The site on this nucleoside diphosphate kinase posed a problem of mixed chemistry. Much of it consisted of loops, where charged side chains, threonines and exposed backbone lay beside a few hydrophobic groups. A binder had to cover the greasy parts while offering partners to the polar atoms it took away from water.

Target sequence: MAVERTFLMVKPSGTERGLTGEVIRRVEQRGLSIKGLKQVKVSKKLAQDHYDEHRARPFFGELIAGLTRSPVVGIVVEGESAVAVVRSMLGTTNPVDSAPGTIRGDFATELAENIAHGSDSVKSAKREIALWFDKTELSK

Starting binder, a 90-residue minibinder: SKLEKLMRKLRRAYRRAMRTASGKGKAEFKKLFDKAEKQFKILMKSKDPAVALAAENKLIKLLKKLSKAAKKNGKEELVDQAVKFKIYLQ

Predicted starting complex, target first:
């Protein structure tokens, strides 16, 4: 049983609807530990670095615009199997088919709206945490 | 739905890539796309939330592999559609 860290981000679609507090509440109620938490007005450079592997794609500018249109909230979550647990709490991306009790099933009301992002693997989590947080912003 | 639109665009790009692909690249595209389509069907049809979520997670991994294979073989439209779909699911 492995204690993991994952990156959870309340996207503009979640922050614009005032859902940040509810996402945080569910993380704590699930018994996970928050090891970093900040509201970020995402710079162009940070957004470009986040999506760096896609910089040659014709939709790169669209990705940057989407991530920078409103402040986001970055969260480092720790717990046993945290990568899988956080994604389970978010639910599937299609809100119509996402289960009641998941964040997307309970709150997503539009087809393109998925409220929050959770890292899809431990490898992705390590990269995303290192990009979005300084070590001094993380508790032990 | 947005997922159905993304799958249609991916299939179209896949079919175009297959018209010009040869050798190992063609076989790899077929293998990865067939697996992705299977997981997509499970995602869209399953009544069990855990099964649907597992299928979505597998689909993300398959789209990453498909985009890498497409990039290696110069199939730029297939790269674009696989990456867009993957990002939407993340």
């Amino acid at each position: 049983m492995a204690v993991e860290r994952t990156f959870l981000m309340v996207k503009p679609s979640g922050t614009e609807r005032g859902l940040t507090g509810e996402v945080i509440r569910r993380v704590e109620q699930r018994g996970l530990s928050i090891k970093g938490l900040k509201q970020v007005k995402v710079s162009k450079k940070l957004a470009q670095d986040h999506y760096d592997e896609h910089r040659a794609r014709p939709f790169f500018g669209e990705l940057i615009a989407g991530l920078t249109r409103s402040p986001v909230v970055g969260i480092v979550v720790e717990g046993e199997s945290a990568v899988a647990v956080v994604r389970s709490m978010l639910g599937t991306t299609n809100p119509v088919d996402s289960a009641p009790g998941t964040i997307r099933g309970d709150f997503a009301t539009e087809l393109a709206e998925n409220i929050a992002h959770g890292s899809d693997s431990v490898k992705s989590a390590k990269r995303e945490i290192a990009l979005w947080f300084d070590k001094t912003e993380l508790s032990k | 739905s947005k997922l159905e639109k993304l799958m249609r665009k991916l299939r179209r790009a896949y079919r175009r890539a297959m018209r010009t692909a040869s050798g190992k690249g063609k076989a790899e595209f077929k293998k990865l796309f067939d697996k992705a389509e299977k997981q997509f069907k499970i995602l869209m049809k399953s009544k069990d939330p855990a099964v649907a979520l597992a299928a979505e997670n597998k689909l993300i991994k398959l789209l990453k592999k498909l985009s890498k294979a497409a990039k290696k073989n110069g199939k730029e439209e297939l790269v674009d559609q696989a990456v867009k779909f993957k990002i939407y699911l993340q």

The binder met the target mainly through its third and fourth helices. Helix 3 lay along the target's Arg87, Ser88, Thr92 and Thr93, helix 4 ran past the target's His54, Arg57 and Phe59, and the binder's tail reached the target's His117 and Asp120. All structures here were modelled, and all effects on binding were predicted from those models rather than measured. Each round changed the binder alone, beginning from the current lead, which at first was the starting design.

Round 1 tried Leu53→Tyr + Tyr88→Val, and predicted affinity fell. Tyr53 rested on the target's Ser88 and Thr92 as leucine had. Val88, however, only grazed the target, losing the tyrosine's hold on Thr93 and its hydrogen bonds to Leu111 and Asn114. That loss may have been the cost, though the paired changes could not be separated.

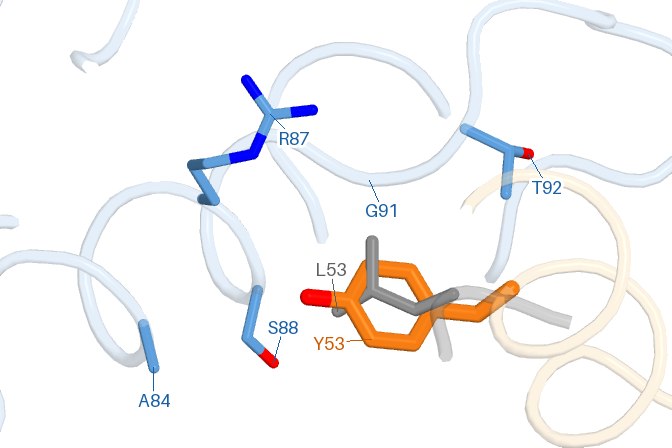
Leu53→Tyr near the target's Ser88 and Thr92, with the old side chain gray, the new one orange and target residues blue. These views use one predicted model apiece and draw its polar contacts as dashes; some don't hold up in repeat predictions, and the text doesn't count them.

Glu56→Leu, in round 2, was expected to hurt badly. The glutamate in helix 3 had formed a salt bridge with the target's Arg87 and hydrogen bonds to both the backbone and side chain of Thr93. Leucine could supply none of these, which probably explained why no reliable bound arrangement emerged.

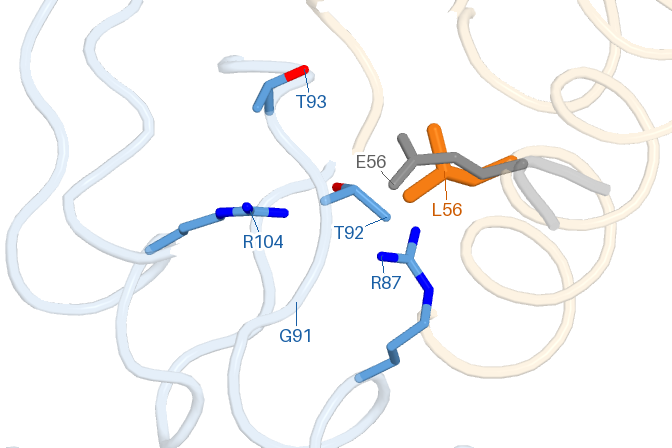
Glu56→Leu beside the target's Arg87, Thr92 and Thr93.

Round 3 combined Ile60→Asp + Gln90→Thr and left predicted affinity about level. Asp60 gained a salt bridge to the target's Arg87 but put a negative charge near the target's Asp120, which isoleucine had simply touched. At the binder's tip, Thr90 lost glutamine's hydrogen bonds to the target's His117 and Asp120. Gains and losses may have cancelled.

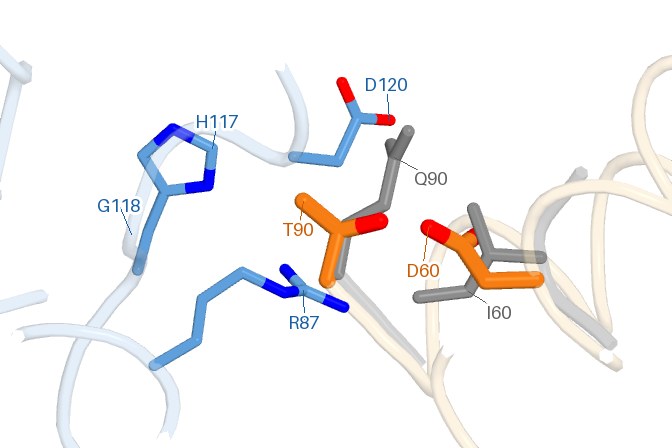
Ile60→Asp + Gln90→Thr among the target's Arg87, His117 and Asp120.

With Leu43→Ser + Tyr88→Met in round 4, predicted affinity rose, and this became the current lead. Ser43, in helix 2, gave up leucine's contact with the target's Thr92. Met88 exchanged the tyrosine's hydrogen bonds for nonpolar contact with the target's Leu111, while the binder's Leu3 also reached Leu111 and its Leu89 settled against Thr93. Closer hydrophobic contact may have helped, but neither change could claim the credit alone.

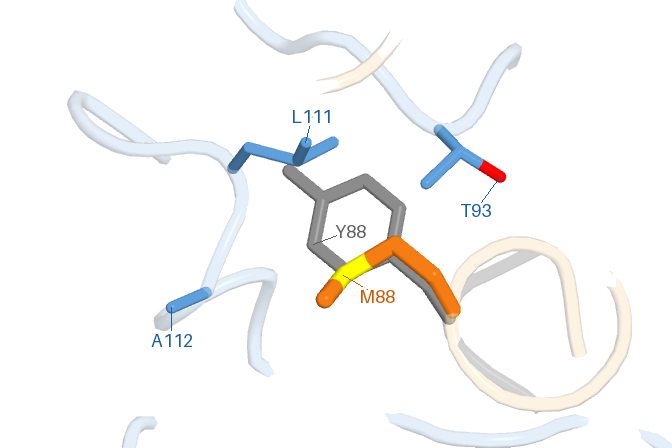
Tyr88→Met near the target's Thr93 and Leu111.

Round 5 made the single change Leu3→Val, which was expected to help and was carried forward. In helix 1, leucine had touched the target's Asn94 and Leu111; valine touched Thr93 and Asn94. The backbones of the binder's Met88 and Gln90 gained hydrogen bonds to the target's Asn114 and Arg87, respectively, suggesting that the smaller side chain let the tail seat better.

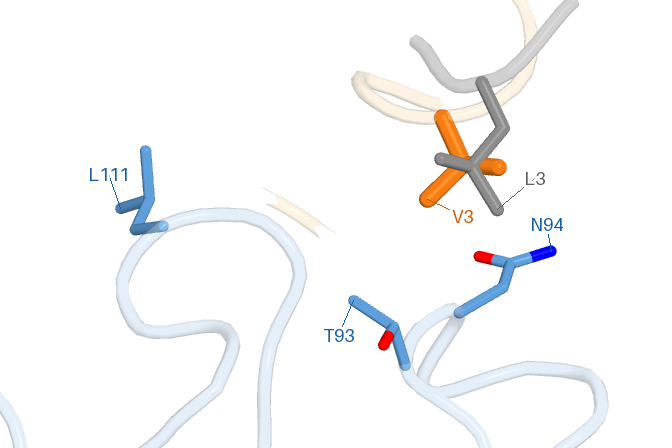
Leu3→Val beside the target's Thr93, Asn94 and Leu111.

Predicted affinity dropped in round 6 with Ala52→Leu + Val83→Glu. Leu52 reached the target's Asp97, whereas alanine had only brushed Thr92. Glu83 hydrogen-bonded to the target's His54 but lost valine's contact with Phe59, and the binder's Asp80 left that ring too. A carboxylate was plausibly a poor replacement for nonpolar cover there.

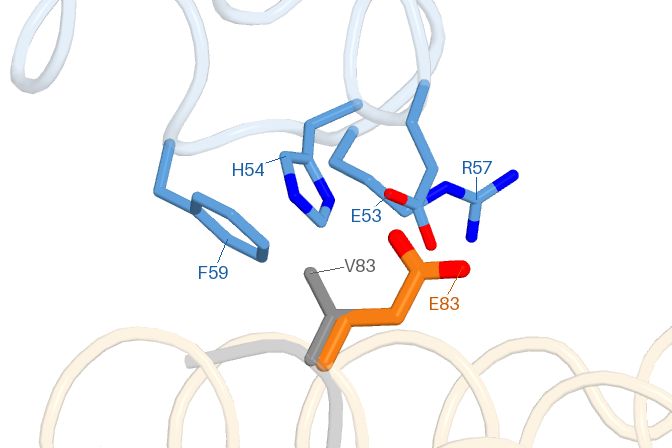
Val83→Glu among the target's His54, Arg57 and Phe59.

Lys64→Arg + Ile87→Val followed in round 7 and was expected to hurt. Although arginine kept the charge, it did not keep lysine's salt bridge to the target's Asp120. Val87, in helix 4, still met the target's His54 but no longer reached Leu63. Both conservative changes removed an interaction, so either could have been responsible.

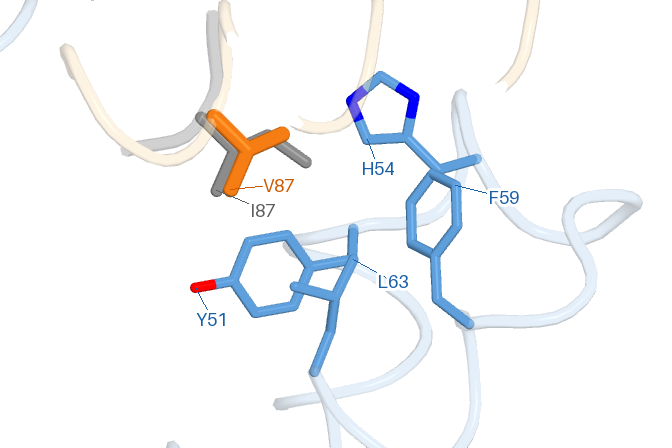
Ile87→Val near the target's Tyr51, His54, Phe59 and Leu63.

In round 8, Leu53→Asp + Ile87→Gln sent predicted affinity sharply down. The modelled binder had no dependable placement, so new contacts could not be read. Leucine had covered the target's Ser88 and Thr92, and isoleucine its His54 and Leu63; making both positions polar probably removed hydrophobic support from both main helices at once.

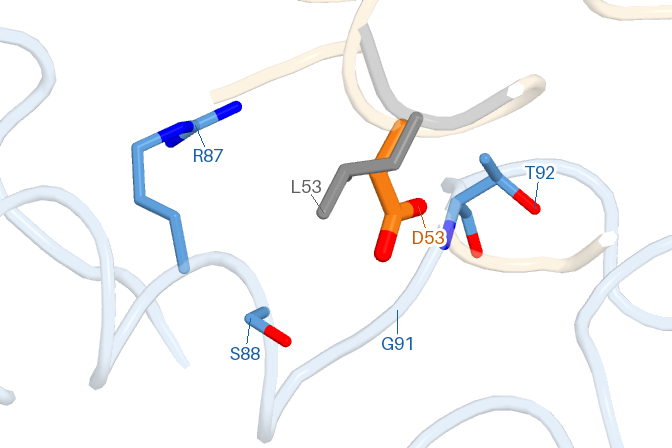
Leu53→Asp, laid onto the earlier design's pose, near the target's Ser88 and Thr92.

Round 9 restored the original residue with Met88→Tyr, and predicted affinity hardly moved. Both side chains lay against the target's Thr93, and both residues kept the backbone hydrogen bond to Asn114. Tyrosine added a hydrogen bond to the target's Glu113, while the binder's Lys86 lost its salt bridge to the target's Glu53. The current lead kept methionine.

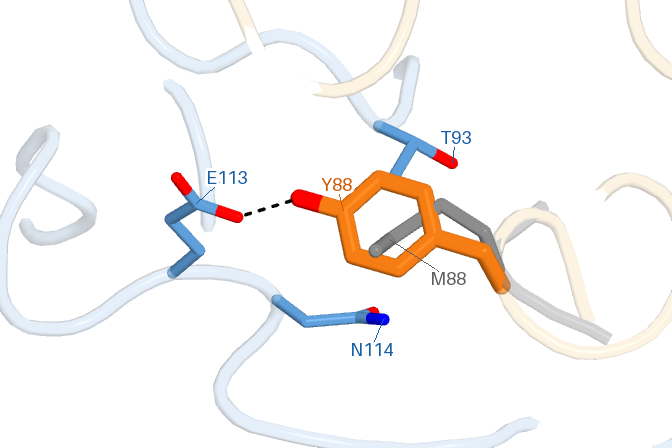
Met88→Tyr beside the target's Thr93, Glu113 and Asn114.

Ala52→Phe + Leu89→Gln, in round 10, was expected to hurt severely, and the complex could not be modelled with confidence. Leu89 had leaned on the target's Thr93 while its backbone hydrogen-bonded to Arg87 and Thr93. Glutamine may have unsettled that arrangement, or phenylalanine may have crowded the spot where Ala52 sat by the target's Thr92.

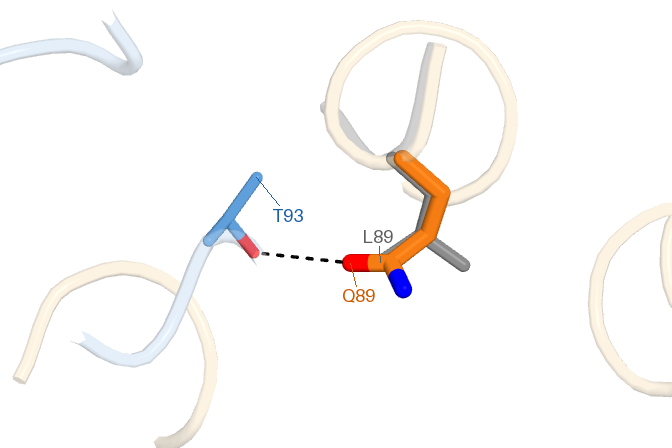
Leu89→Gln next to the target's Thr93.

Round 11 tested Lys2→Thr alone, and predicted affinity declined. Lysine had rested against the target's Glu113, whereas the shorter, neutral threonine made no lasting contact. The binder's Val3 also slipped from the target's Thr93 and its Met44 from Asn94, so the lysine may have helped position this edge of the interface.

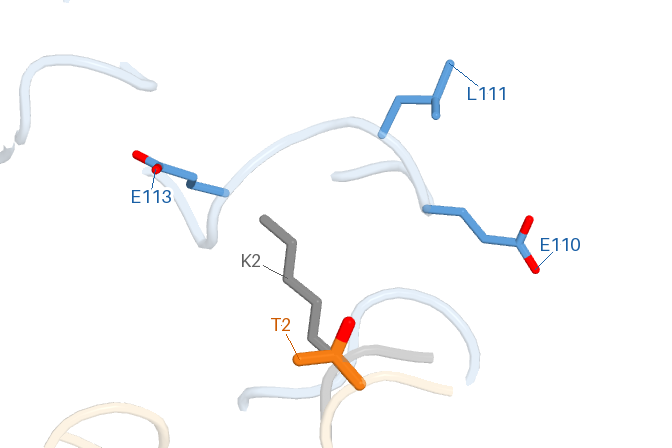
Lys2→Thr near the target's Glu110, Leu111 and Glu113.

A steep fall in predicted affinity came with Asn57→Gln + Leu89→Ile in round 12. The longer Gln57 lost asparagine's hydrogen bond to the target's Arg87, and Ile89 lost the backbone bonds to Arg87 and Thr93. The binder's residues 88 and 90 shed backbone bonds as well. The tail's network seemed to depend on exact side-chain shape, since both changes preserved the chemistry.

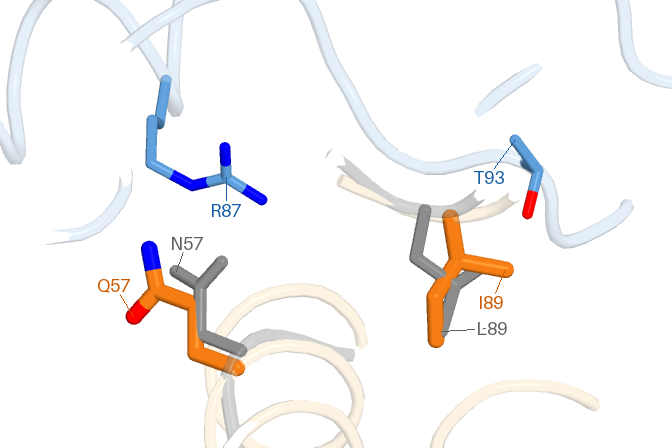
Asn57→Gln + Leu89→Ile beside the target's Arg87 and Thr93.

For Val79→Ala + Lys84→Met in round 13, the predicted loss of affinity was large. Ala79 scarcely reached the target's Arg57, which valine had supported, while Met84 stayed on the target's Phe59 as lysine had. Salt bridges from the binder's Glu76 to Arg57 and from its Lys64 to the target's Asp120 disappeared, hinting at a wider shift of the helices.

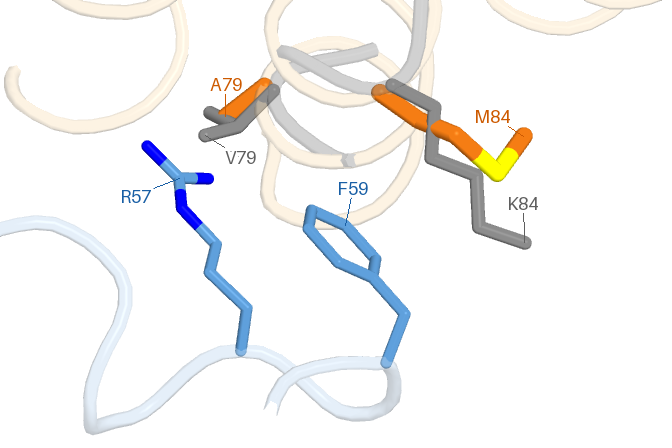
Val79→Ala + Lys84→Met near the target's Arg57 and Phe59.

Leu89→Phe, alone in round 14, was expected to hurt. The ring still touched the target's Thr93 and the backbone still bonded to Arg87, but the backbone bond to Thr93 was gone. The binder's Met88 lost its bond to the target's Asn114, and Val3 left Thr93 and Asn94. Being hydrophobic was apparently not enough without leucine's fit.

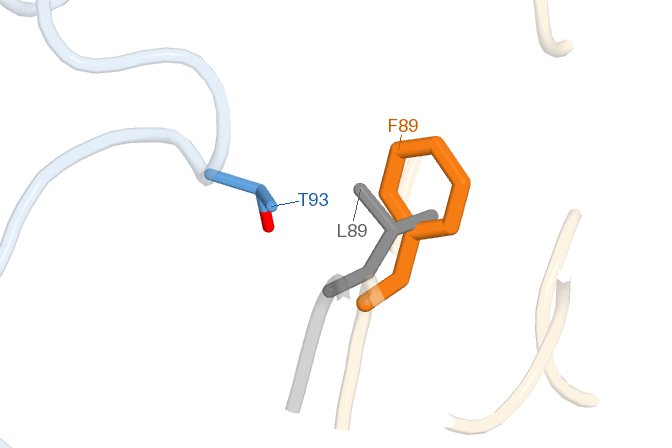
Leu89→Phe next to the target's Thr93.

Round 15 brought Lys64→Gly + Lys86→Asn, and predicted affinity went down. Lys64 had paired with the target's Asp120, and Lys86 with its Glu53 and His54; neither replacement stayed in touch with the target. The binder's Gln90 also lost its bonds to the target's Arg87 and Asp120. Glycine may additionally have loosened helix 3.

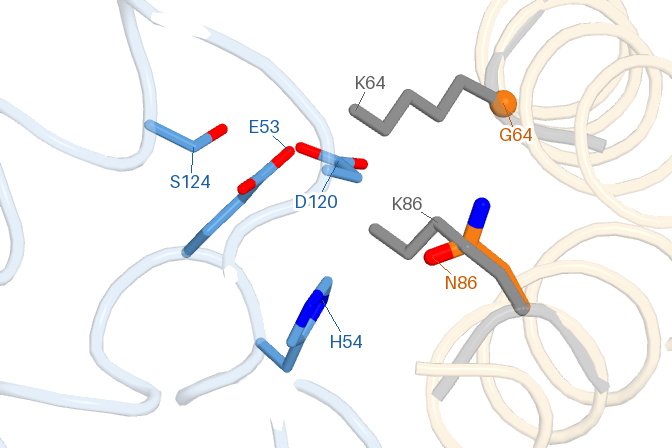
Lys64→Gly + Lys86→Asn near the target's Glu53, His54 and Asp120.

Asp80→Phe made predicted affinity plunge in round 16, leaving no trustworthy model of the complex. Aspartate in helix 4 had formed a salt bridge with the target's Arg57 while fitting against Pro58 and Phe59. Despite those nonpolar neighbours, the position appeared to need a small partner for the arginine's charge more than a bulky ring.

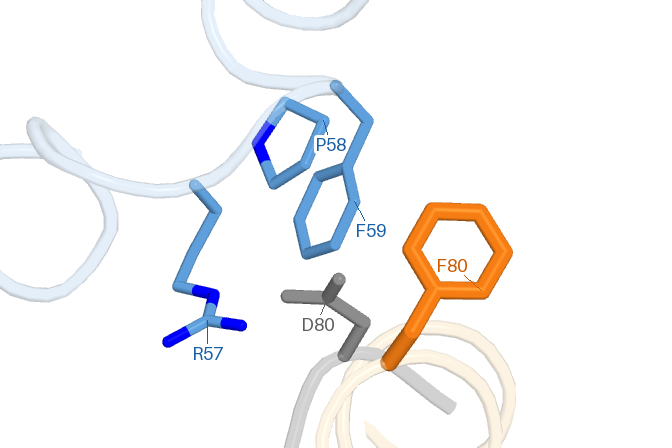
Asp80→Phe beside the target's Arg57, Pro58 and Phe59.

Round 17, Lys84→Arg + Gln90→Asn, was expected to make little difference, and the current lead stood. Arg84 stayed on the target's Phe59 and added a salt bridge to Glu62. Asn90 kept hydrogen bonds to the target's Arg87, His117 and Asp120 and added a backbone bond to Arg104. The contacts did not explain why these additions brought no gain.

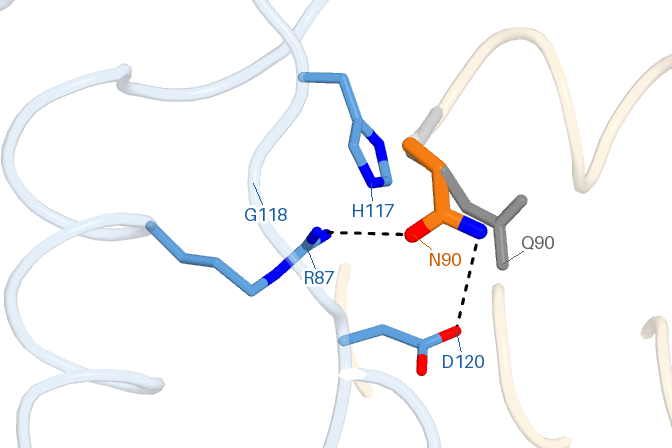
Gln90→Asn among the target's Arg87, His117 and Asp120.

In round 18, Lys86→Tyr + Met88→Tyr raised predicted affinity, and both changes were kept. Tyr86 lay against the target's His54, giving up lysine's hydrogen bond there and its salt bridge to Glu53. Tyr88 preserved methionine's contacts with the target's Thr93 and Asn114. The binder's Ile87 newly reached the target's Tyr51, and Gln90 formed a backbone-to-backbone bond with the target's Gly118. Because Met88→Tyr alone had been neutral, the gain probably came from Tyr86, by itself or in concert with Tyr88.

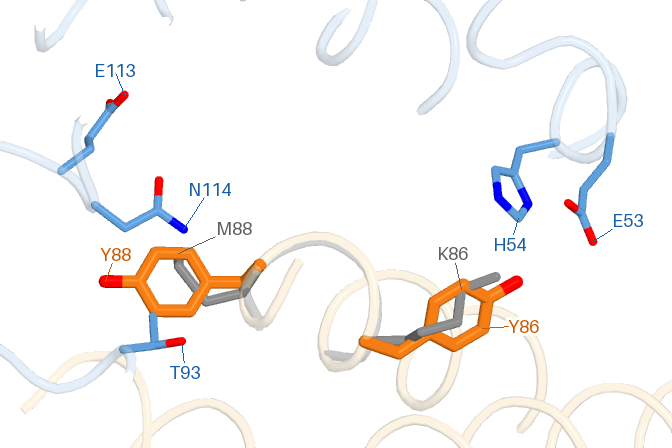
Lys86→Tyr + Met88→Tyr near the target's Glu53, His54, Thr93 and Asn114.

That design was the best overall, with a confidently modelled interface and predicted affinity far above the start. It differed by Leu3→Val + Leu43→Ser + Lys86→Tyr, position 88 having returned to tyrosine.

Final binder: SKVEKLMRKLRRAYRRAMRTASGKGKAEFKKLFDKAEKQFKISMKSKDPAVALAAENKLIKLLKKLSKAAKKNGKEELVDQAVKFYIYLQ

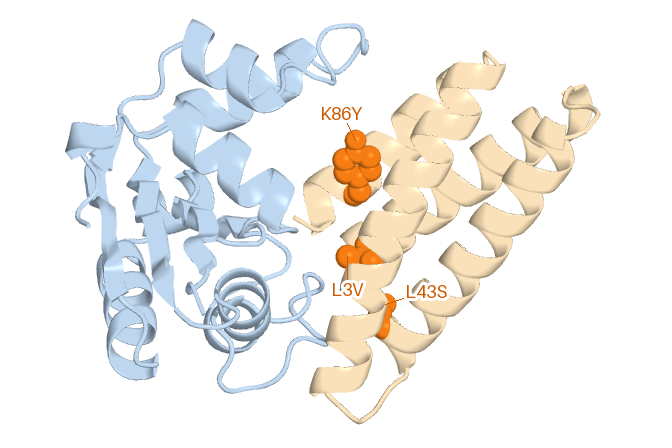
The whole final complex, with the target pale blue, the binder pale orange and side chains that differ from the start as orange spheres.

For this target, the predictions favored acidic anchors at binder positions 56 and 80: glutamate to hydrogen-bond with the target's Thr93 near Arg87, and aspartate to pair with its Arg57. They also favored a well-seated tail, with leucine at 89, tyrosine or methionine at 88, and backbone free to bond to the target's Arg87, Thr93 and Asn114. Around it, the binder did best with valine at 3, lysine at 2 and tyrosine at 86 against the target's His54, while positions 60 and 90 allowed some variation.

On the weaker evidence of paired changes, the predictions favored keeping the binder's aliphatic Leu53, Val79, Val83 and Ile87, a small residue at 52, Asn57 for the target's Arg87, and Lys64 for its Asp120. They argued against hydrophobic replacements for the acidic anchors, polar or shortened side chains at the aliphatic positions, and even modest changes of shape where the tail's hydrogen bonds were made.